Scientist: The target is a helix-turn-helix transcriptional regulator from Streptosporangiales, perhaps one domain of it. Everything said here about binding, structures and outcomes alike, is computed, and none of it is a measurement.

Target sequence: MNASEESNSTADEAWDPDWQLVGLRLRTAREYLNFAQQYVSDATGIPRTAISEIERGARKVDSLELRKLAKLYRKPIGFFLDQDADAAEADHAALMLARTLGPLTDNDREQVLKFAEFLQSAYAARQEEDAR
Starting binder, 93 residues: SKEERERRLAEQLKEQIRQLFELLKRRFREMELPPNIKREVRDLFEVYKKQARDLLPEGYARELIRQLDEWARELIELIRELRRERGIPDNND

Modelled complex:
Amino acid sequence: MNASEESNSTADEAWDPDWQLVGLRLRTAREYLNFAQQYVSDATGIPRTAISEIERGARKVDSLELRKLAKLYRKPIGFFLDQDADAAEADHAALMLARTLGPLTDNDREQVLKFAEFLQSAYAARQEEDAR
Amino acid sequence: SKEERERRLAEQLKEQIRQLFELLKRRFREMELPPNIKREVRDLFEVYKKQARDLLPEGYARELIRQLDEWARELIELIRELRRERGIPDNND
């Protein structure tokens, strides 16, 4: 009897992860690596339709699915879950640049990566000040 | 000093985004422009404005946001100009 599954969510629903944002991060990481959804499905065992639904935010990704995707995309799990909103924002800007610019030369890719590294460092320093 | 570090951060953030603005201009001249590219530019620059507010004191953030609005406007005009040159109807994205 699984009677209390829905009641697990009686806490403040407003702070739940934005599953559309999580899906966007997963989709963008896949597209940046130039992986087709079918390739990711074959590599992870997650059905392609589930990958499509997860990326649109229509379906929550579970922890085992996220671990497989994060491993494939070579990102820590927290990158996708917004465990640190400031660090996730830094990566969001870099991912939007990569999407907007399309395929990049080596020099342009390096420039985008340097920007992402700069932002991550700036947000990390702000976090340290806030934690005092 | 904290004040000097904040000023330097503001200068560094502005310079980094300026370099990306120049990269965007170069890439737009080289690439096919998808129908939604103006909306993507506006969304991208809204993210930059949020970063300015997150990372900088209010006075520095306000100054950088003014510059970001100018750069976004320049990119939108460049997209319109490129579409005209290429014979593509401008859209309302």
């Amino acid at each position: 009897m699984n009677a209390s599954e829905e009641s697990n969510s009686t806490a403040d629903e407003a702070w739940d992860p934005d599953w559309q944002l999580v899906g966007l991060r997963l989709r963008t990481a896949r597209e940046y690596l130039n992986f087709a959804q079918q390739y990711v499905s074959d590599a992870t065992g997650i059905p392609r339709t589930a990958i499509s639904e997860i990326e649109r935010g229509a379906r929550k990704v579970d922890s085992l699915e996220l671990r497989k995707l994060a491993k494939l995309y070579r990102k820590p799990i927290g990158f996708f879950l917004d465990q640190d909103a400031d660090a996730a924002e830094a990566d969001h800007a870099a991912l939007m640049l990569a999407r907007t610019l399309g395929p990049l030369t080596d020099n342009d890719r390096e420039q985008v990566l340097k920007f992402a590294e700069f932002l991550q460092s700036a947000y990390a320093a702000r976090q340290e000040e806030d934690a005092r | 000093s904290k004040e000097e570090r904040e000023r330097r951060l503001a200068e560094q953030l502005k310079e980094q985004i300026r370099q990306l603005f120049e990269l965007l201009k170069r890439r737009f001249r080289e690439m096919e422009l998808p129908p939604n590219i103006k909306r993507e530019v506006r969304d991208l620059f809204e993210v930059y404005k949020k970063q300015a507010r997150d990372l900088l004191p209010e006075g520095y953030a306000r100054e950088l946001i003014r510059q970001l609005d100018e750069w976004a406007r320049e990119l939108i005009e460049l997209i319109r100009e490129l579409r005209r040159e290429r014979g593509i109807p401008d859209n309302n994205d």

Scientist: How does the starting design sit?

Colleague: In the predicted complex, its first two helices do the gripping. Along helix 1, the binder's L9, Q12, L13 and Q16 cover the target's F118, I17 and L20 reach F115, and L23, L24 and R27 lie near L101. R5 and R26 pair with the acidic E129 and D108. Helix 2 places L44 and V47 against M96, and Q51, D54 and L55 around Y123.

Scientist: In the first round, helix 1 takes Q19R/L20P/R27N. What happens to the reference, which is still the starting design?

Colleague: The variant ranks far lower by the score, so the reference stays. The model finds no dependable placement for it. Before, L20 touches L97, Q111 and F115, while the R27 side chain hydrogen-bonds to the backbone of L101 and P103. Proline tends to break a helix, so L20P is a plausible culprit, but the three changes aren't separated.

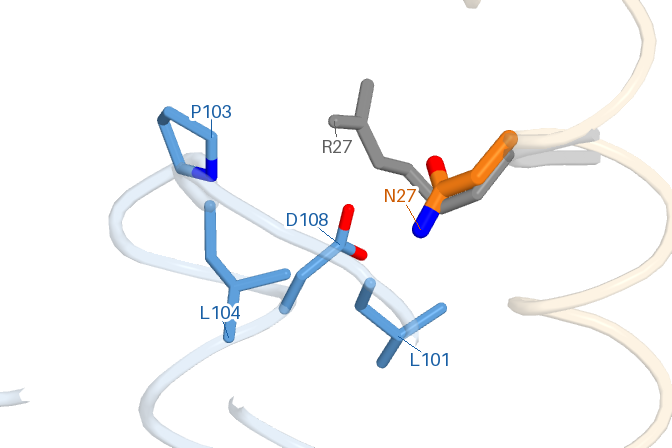
R27N laid onto the earlier design's pose, near target L101, P103, L104 and D108; old side chain gray, new one orange, target residues blue. Here and below, any dashes link polar atoms that lie close in one sampled model; the text counts only contacts that most of the models share.

Scientist: And F28M/E40G/L55R, on the same reference?

Colleague: It is much less likely to bind, by the model, and isn't kept. Again the placement is unreliable. The reference has F28 against T100, E40 hydrogen-bonded to T100, and L55 in helix 2 nestled against A122 and Y123. Arginine's charge probably suits that greasy spot poorly, though the blame can't be assigned to one substitution.

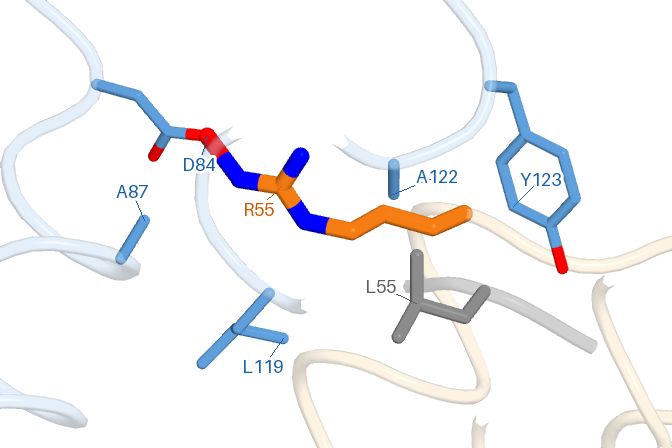
L55R, with target D84, A87, L119, A122 and Y123.

Scientist: Next is L20K/L23D in helix 1 with E40L in helix 2.

Colleague: By the score this is far inferior, and the reference is unchanged. L20 and L23 both rest on Q111, with L20 also on L97 and F115 and L23 on L101. Putting charges in place of two oily side chains likely costs that contact, but no trustworthy pose shows what replaces it, and E40L changes too.

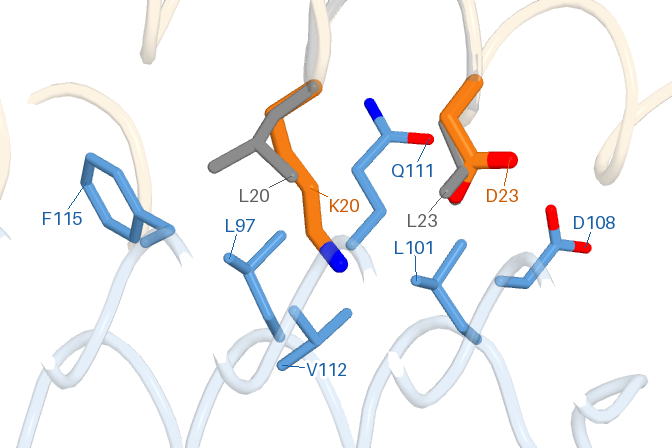
L20K and L23D laid onto the earlier design's pose, with target L97, L101, D108, Q111, V112 and F115.

Scientist: What about M31N in the loop with Q51D in helix 2?

Colleague: This pair is more likely to bind, by the model, and becomes the reference. D51 keeps Q51's contacts with L119 and Y123 and adds a hydrogen bond to Y123, despite sitting near the like-charged E89. Residue 31 makes only faint contact either way. The new polar bond may help, but the pair can't be split.

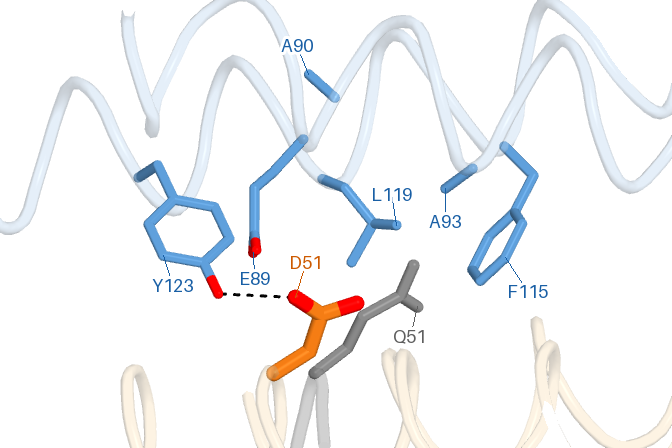
Q51D, with target E89, A90, A93, F115, L119 and Y123.

Scientist: Now L13R/L24Q, both in helix 1?

Colleague: The double variant ranks far lower by the score and is dropped. L13 lies on F118, whereas L24 has no steady target contact in this reference. The complex loses its clear placement. A charged arginine facing an aromatic, oily surface is a likely problem, though this round alone doesn't isolate it.

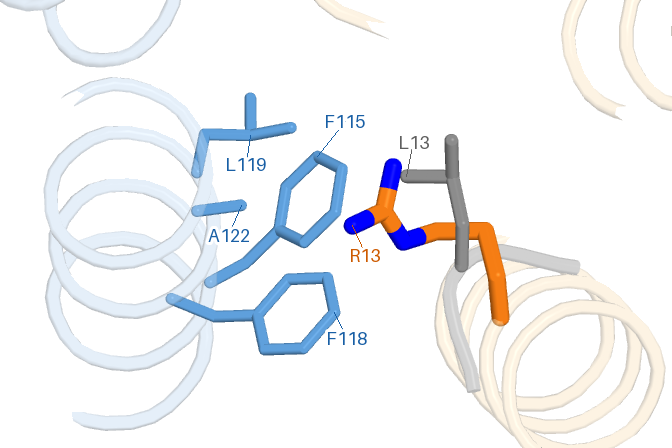
L13R laid onto the earlier design's pose, with target F115, F118, L119 and A122.

Scientist: Then R27N alone, near the end of helix 1.

Colleague: It is superior by the score, and it becomes the reference. R27 bonds to the backbone of L101 and P103 and forms a salt bridge with D108. N27 gives up that bridge, but its side chain bonds to the backbone of G102 and P103 and still touches L101. A small polar group may simply fit this stretch better. The same substitution is in the failed first trio, so it is an unlikely cause there.

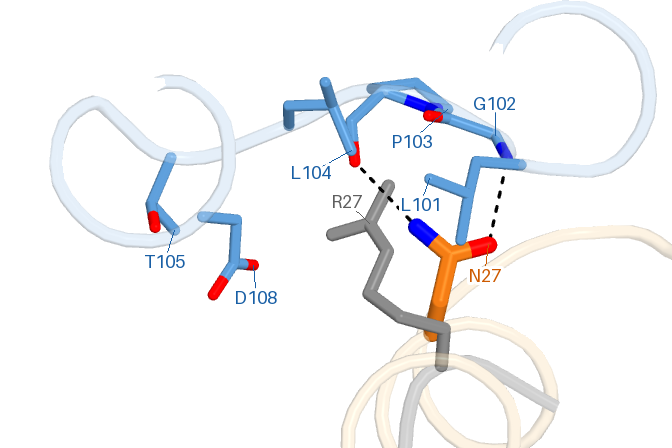
R27N, with target L101, G102, P103, L104, T105 and D108.

Scientist: How does E40Q/D54Y in helix 2 compare?

Colleague: It is about as likely to bind as the reference, by the model, and isn't carried forward. Q40 gains contact with T100. Y54 keeps its contact with Y123 and the bond from its own backbone to R126, but swaps the side-chain bond to Y123 for one to D86. Those gains and losses may roughly cancel.

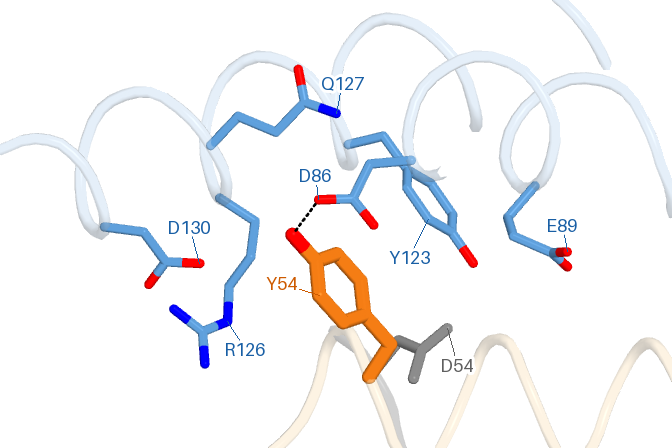
D54Y, with target D86, E89, Y123, R126, Q127 and D130.

Scientist: Consider Q16P/L20F in helix 1 with N31R in the loop.

Colleague: The trio is much less likely to bind, by the model, so the reference holds. P16 loses F118 and keeps F115. F20 leaves L97 and F115 for V112, while R31 bonds to the backbone of L101 and P103. Proline's poor fit within a helix may outweigh R31's new bonds, but the effects are tangled.

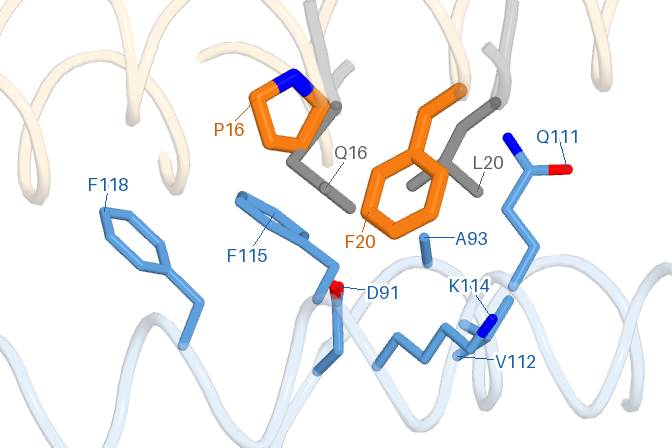
L20F and Q16P, with target D91, A93, Q111, V112, K114, F115 and F118.

Scientist: Q19L/L24F in helix 1, plus D51R in helix 2?

Colleague: Far inferior by the score, and not kept. L19 retains its backbone's bond to Q111, and F24 still meets L97 and L101 but not T100. R51 forms a salt bridge with E89, as opposite charges should, yet K50 loses its own bridge there. The contacts don't explain so large a drop.

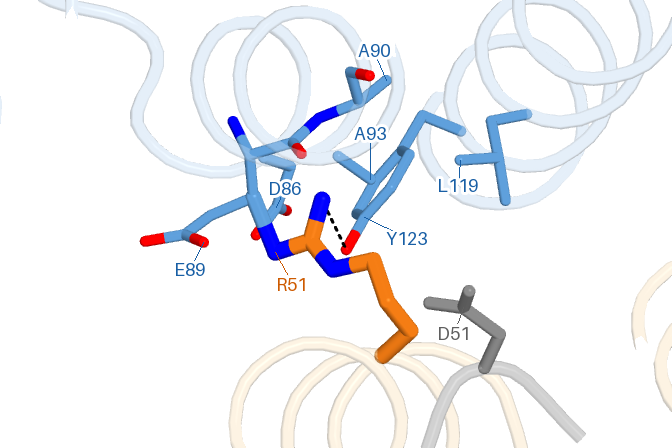
D51R, with target D86, E89, A90, A93, L119 and Y123.

Scientist: Next comes L13V in helix 1 with E40P in helix 2.

Colleague: This one ranks far lower by the score, leaving the reference in place. V13 still meets F118, and P40 now touches L97. Elsewhere L20 loses L97, L23 loses L101 and L24 loses T100. A proline in helix 2 could disturb the packing, though L13V may contribute.

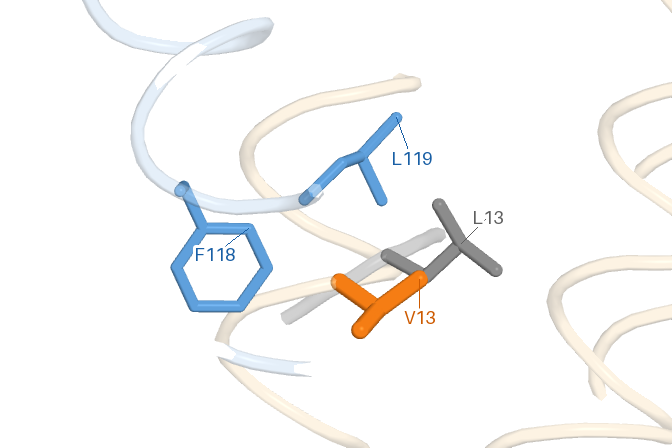
L13V, with target F118 and L119.

Scientist: And L55F by itself, in helix 2?

Colleague: By the model it is much less likely to bind, and it is rejected. F55 touches the same A122, Y123 and R126 as L55. Nearby, D54 loses its hydrogen bond to Y123 and D51 its contact with L119. The bulkier ring may crowd its neighbours, but the contacts hardly account for the size of the loss.

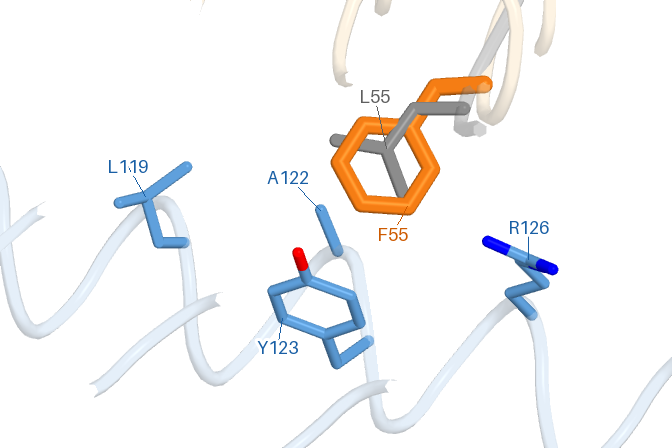
L55F, with target L119, A122, Y123 and R126.

Scientist: What does L13V do alongside N27Q?

Colleague: The pair is inferior by the score, and the reference remains. V13 keeps F118. Q27's side chain bonds to the backbone of A98 and G102, no longer P103, and the whole pose shifts. Q16 loses F118, and L20 loses both L97 and F115. Glutamine's extra length may fit less well than asparagine, but L13V shares the round.

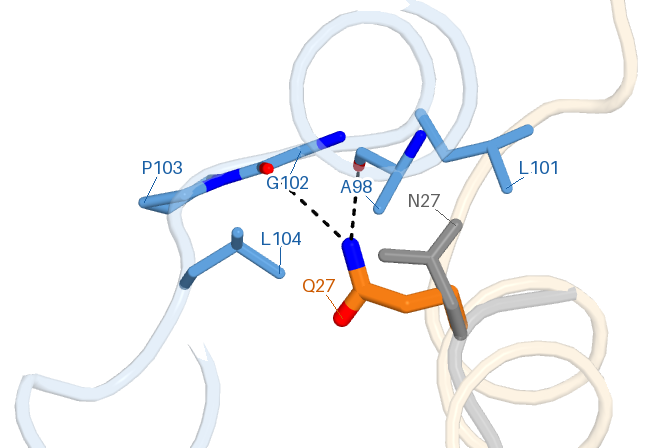
N27Q, with the old binder laid onto the new pose and target A98, L101, G102, P103 and L104.

Scientist: Try R5E/L13T in helix 1 and L44N in helix 2.

Colleague: These rank lower by the score and are set aside. E5 loses R5's salt bridge with E129, as its matching negative charge would suggest, although K2 picks one up. T13 still reaches F118. N44 keeps M96 and gains hydrogen bonds to T100 and the backbone of L97. Less oily surface at 13 and 44 may matter, but nothing separates the three.

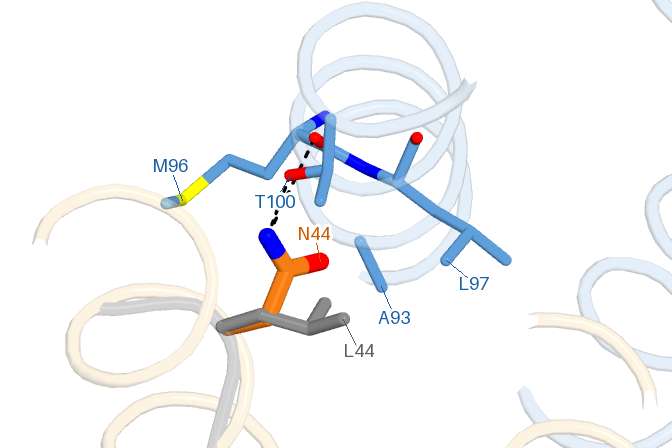
L44N, with the old binder laid onto the new pose and target A93, M96, L97 and T100.

Scientist: Now Q16Y/L20N/R29E, all in helix 1.

Colleague: The trio is superior by the score and becomes the reference. Y16 holds F115 and F118 and adds K114. N20 keeps L97 and trades F115 for a hydrogen bond to Q111. Residue 29 has no steady target contact before or after. Tyrosine's larger aromatic surface plausibly helps beside two phenylalanines, but credit belongs to the group.

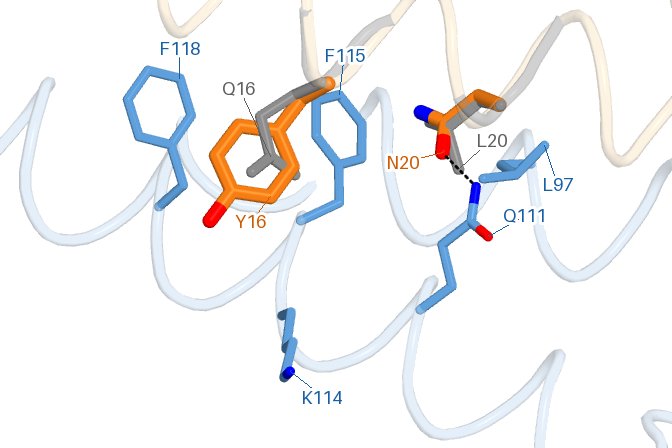
Q16Y and L20N, with the old binder laid onto the new pose and target L97, Q111, K114, F115 and F118.

Scientist: What if L13R is the only change?

Colleague: Alone, it is much less likely to bind, by the model, so it goes no further. L13's contact with F118 gives way to a complex without a reliable placement. This isolates the substitution: a positive charge probably can't replace leucine on that oily surface.

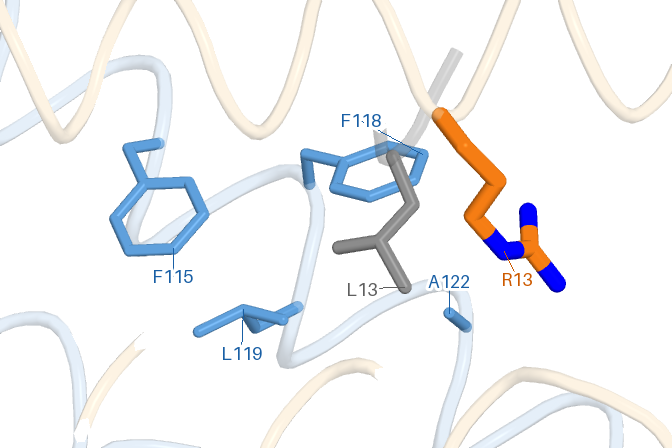
L13R laid onto the earlier design's pose, with target F115, F118, L119 and A122.

Scientist: N20H in helix 1 and L44Y in helix 2?

Colleague: Together they rank far lower by the score, and the reference stays. H20 loses the hydrogen bond to Q111 but touches L97, V112 and F115. Y44 still meets M96 and L97, while Y48 loses A93. Bulk at either site may be unwelcome, yet the contacts don't explain the scale of the drop.

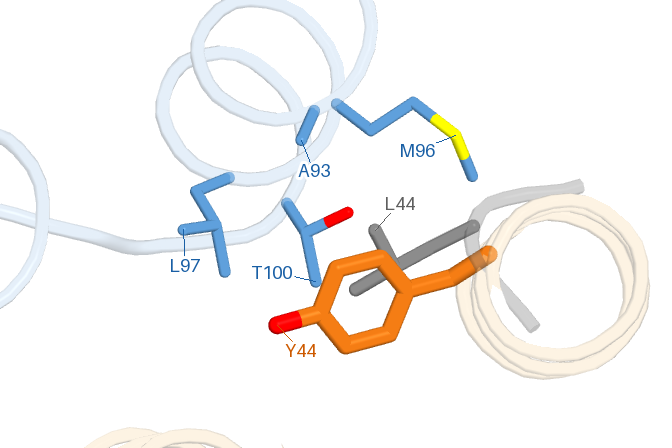
L44Y, with target A93, M96, L97 and T100.

Scientist: And D43Y, in helix 2?

Colleague: It scores level with the reference and isn't adopted. D43 only grazes M96, while Y43 contacts M96 and H92 and hydrogen-bonds to H92. V47 loses M96 in exchange, which may offset the gain.

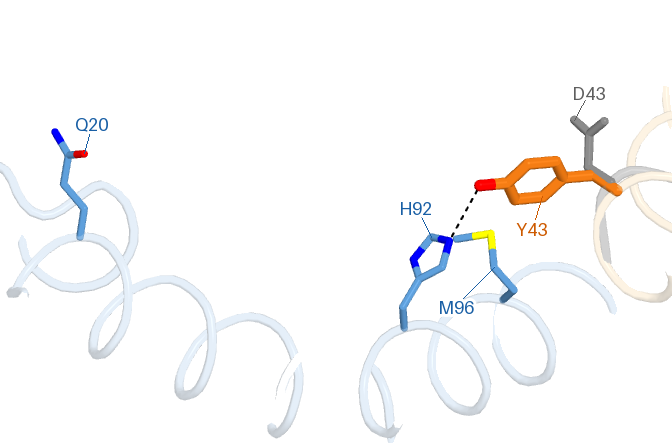
D43Y, with target Q20, H92 and M96.

Scientist: Which design finishes as the best?

Colleague: The reference from Q16Y/L20N/R29E, which also carries M31N, Q51D and R27N. By the score it ranks far higher than the starting design.

Final binder sequence: SKEERERRLAEQLKEYIRQNFELLKRNFEENELPPNIKREVRDLFEVYKKDARDLLPEGYARELIRQLDEWARELIELIRELRRERGIPDNND

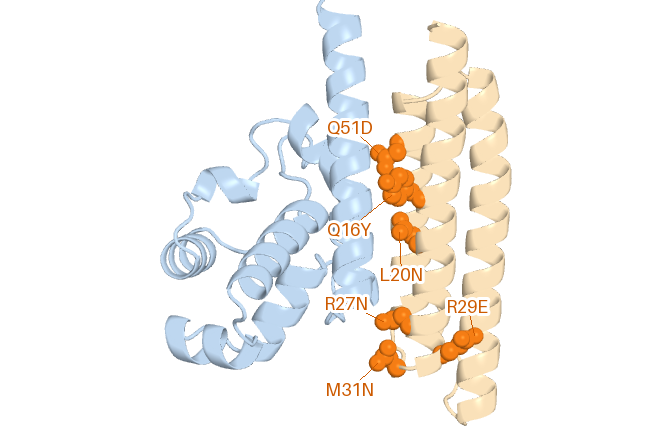
The whole final complex, target pale blue and binder pale orange, with side chains that differ from the start as orange spheres.

Scientist: So what does this target want from a binder?

Colleague: The predictions favor an oily helix 1 face against F115 and F118. Leucine at 13 is the clearest need: arginine fails there alone, while valine and threonine appear only in losing groups, despite keeping F118. Tyrosine at 16 and asparagine at 20 belong to a favored trio, so their separate worth is open. At 27, small, polar asparagine is favored on its own, beside the exposed backbone around G102.

On helix 2, leucine at 55 suits A122 and Y123; even phenylalanine is predicted to be much worse. Aspartate at 51 comes with a favored pair and bonds to Y123, while arginine there sits in a losing trio despite its bridge to E89. Leucine at 44 covers M96 and L97, and its replacements appear only in losing groups. Positions 43 and 54 seem more tolerant, since tyrosine at either, the latter alongside E40Q, leaves the prediction level.

What to avoid is charge on the oily face, most clearly at 13, and probably proline within either helix, though every proline here arrives with other changes. An added contact is no guarantee: several variants gain bonds and still rank lower.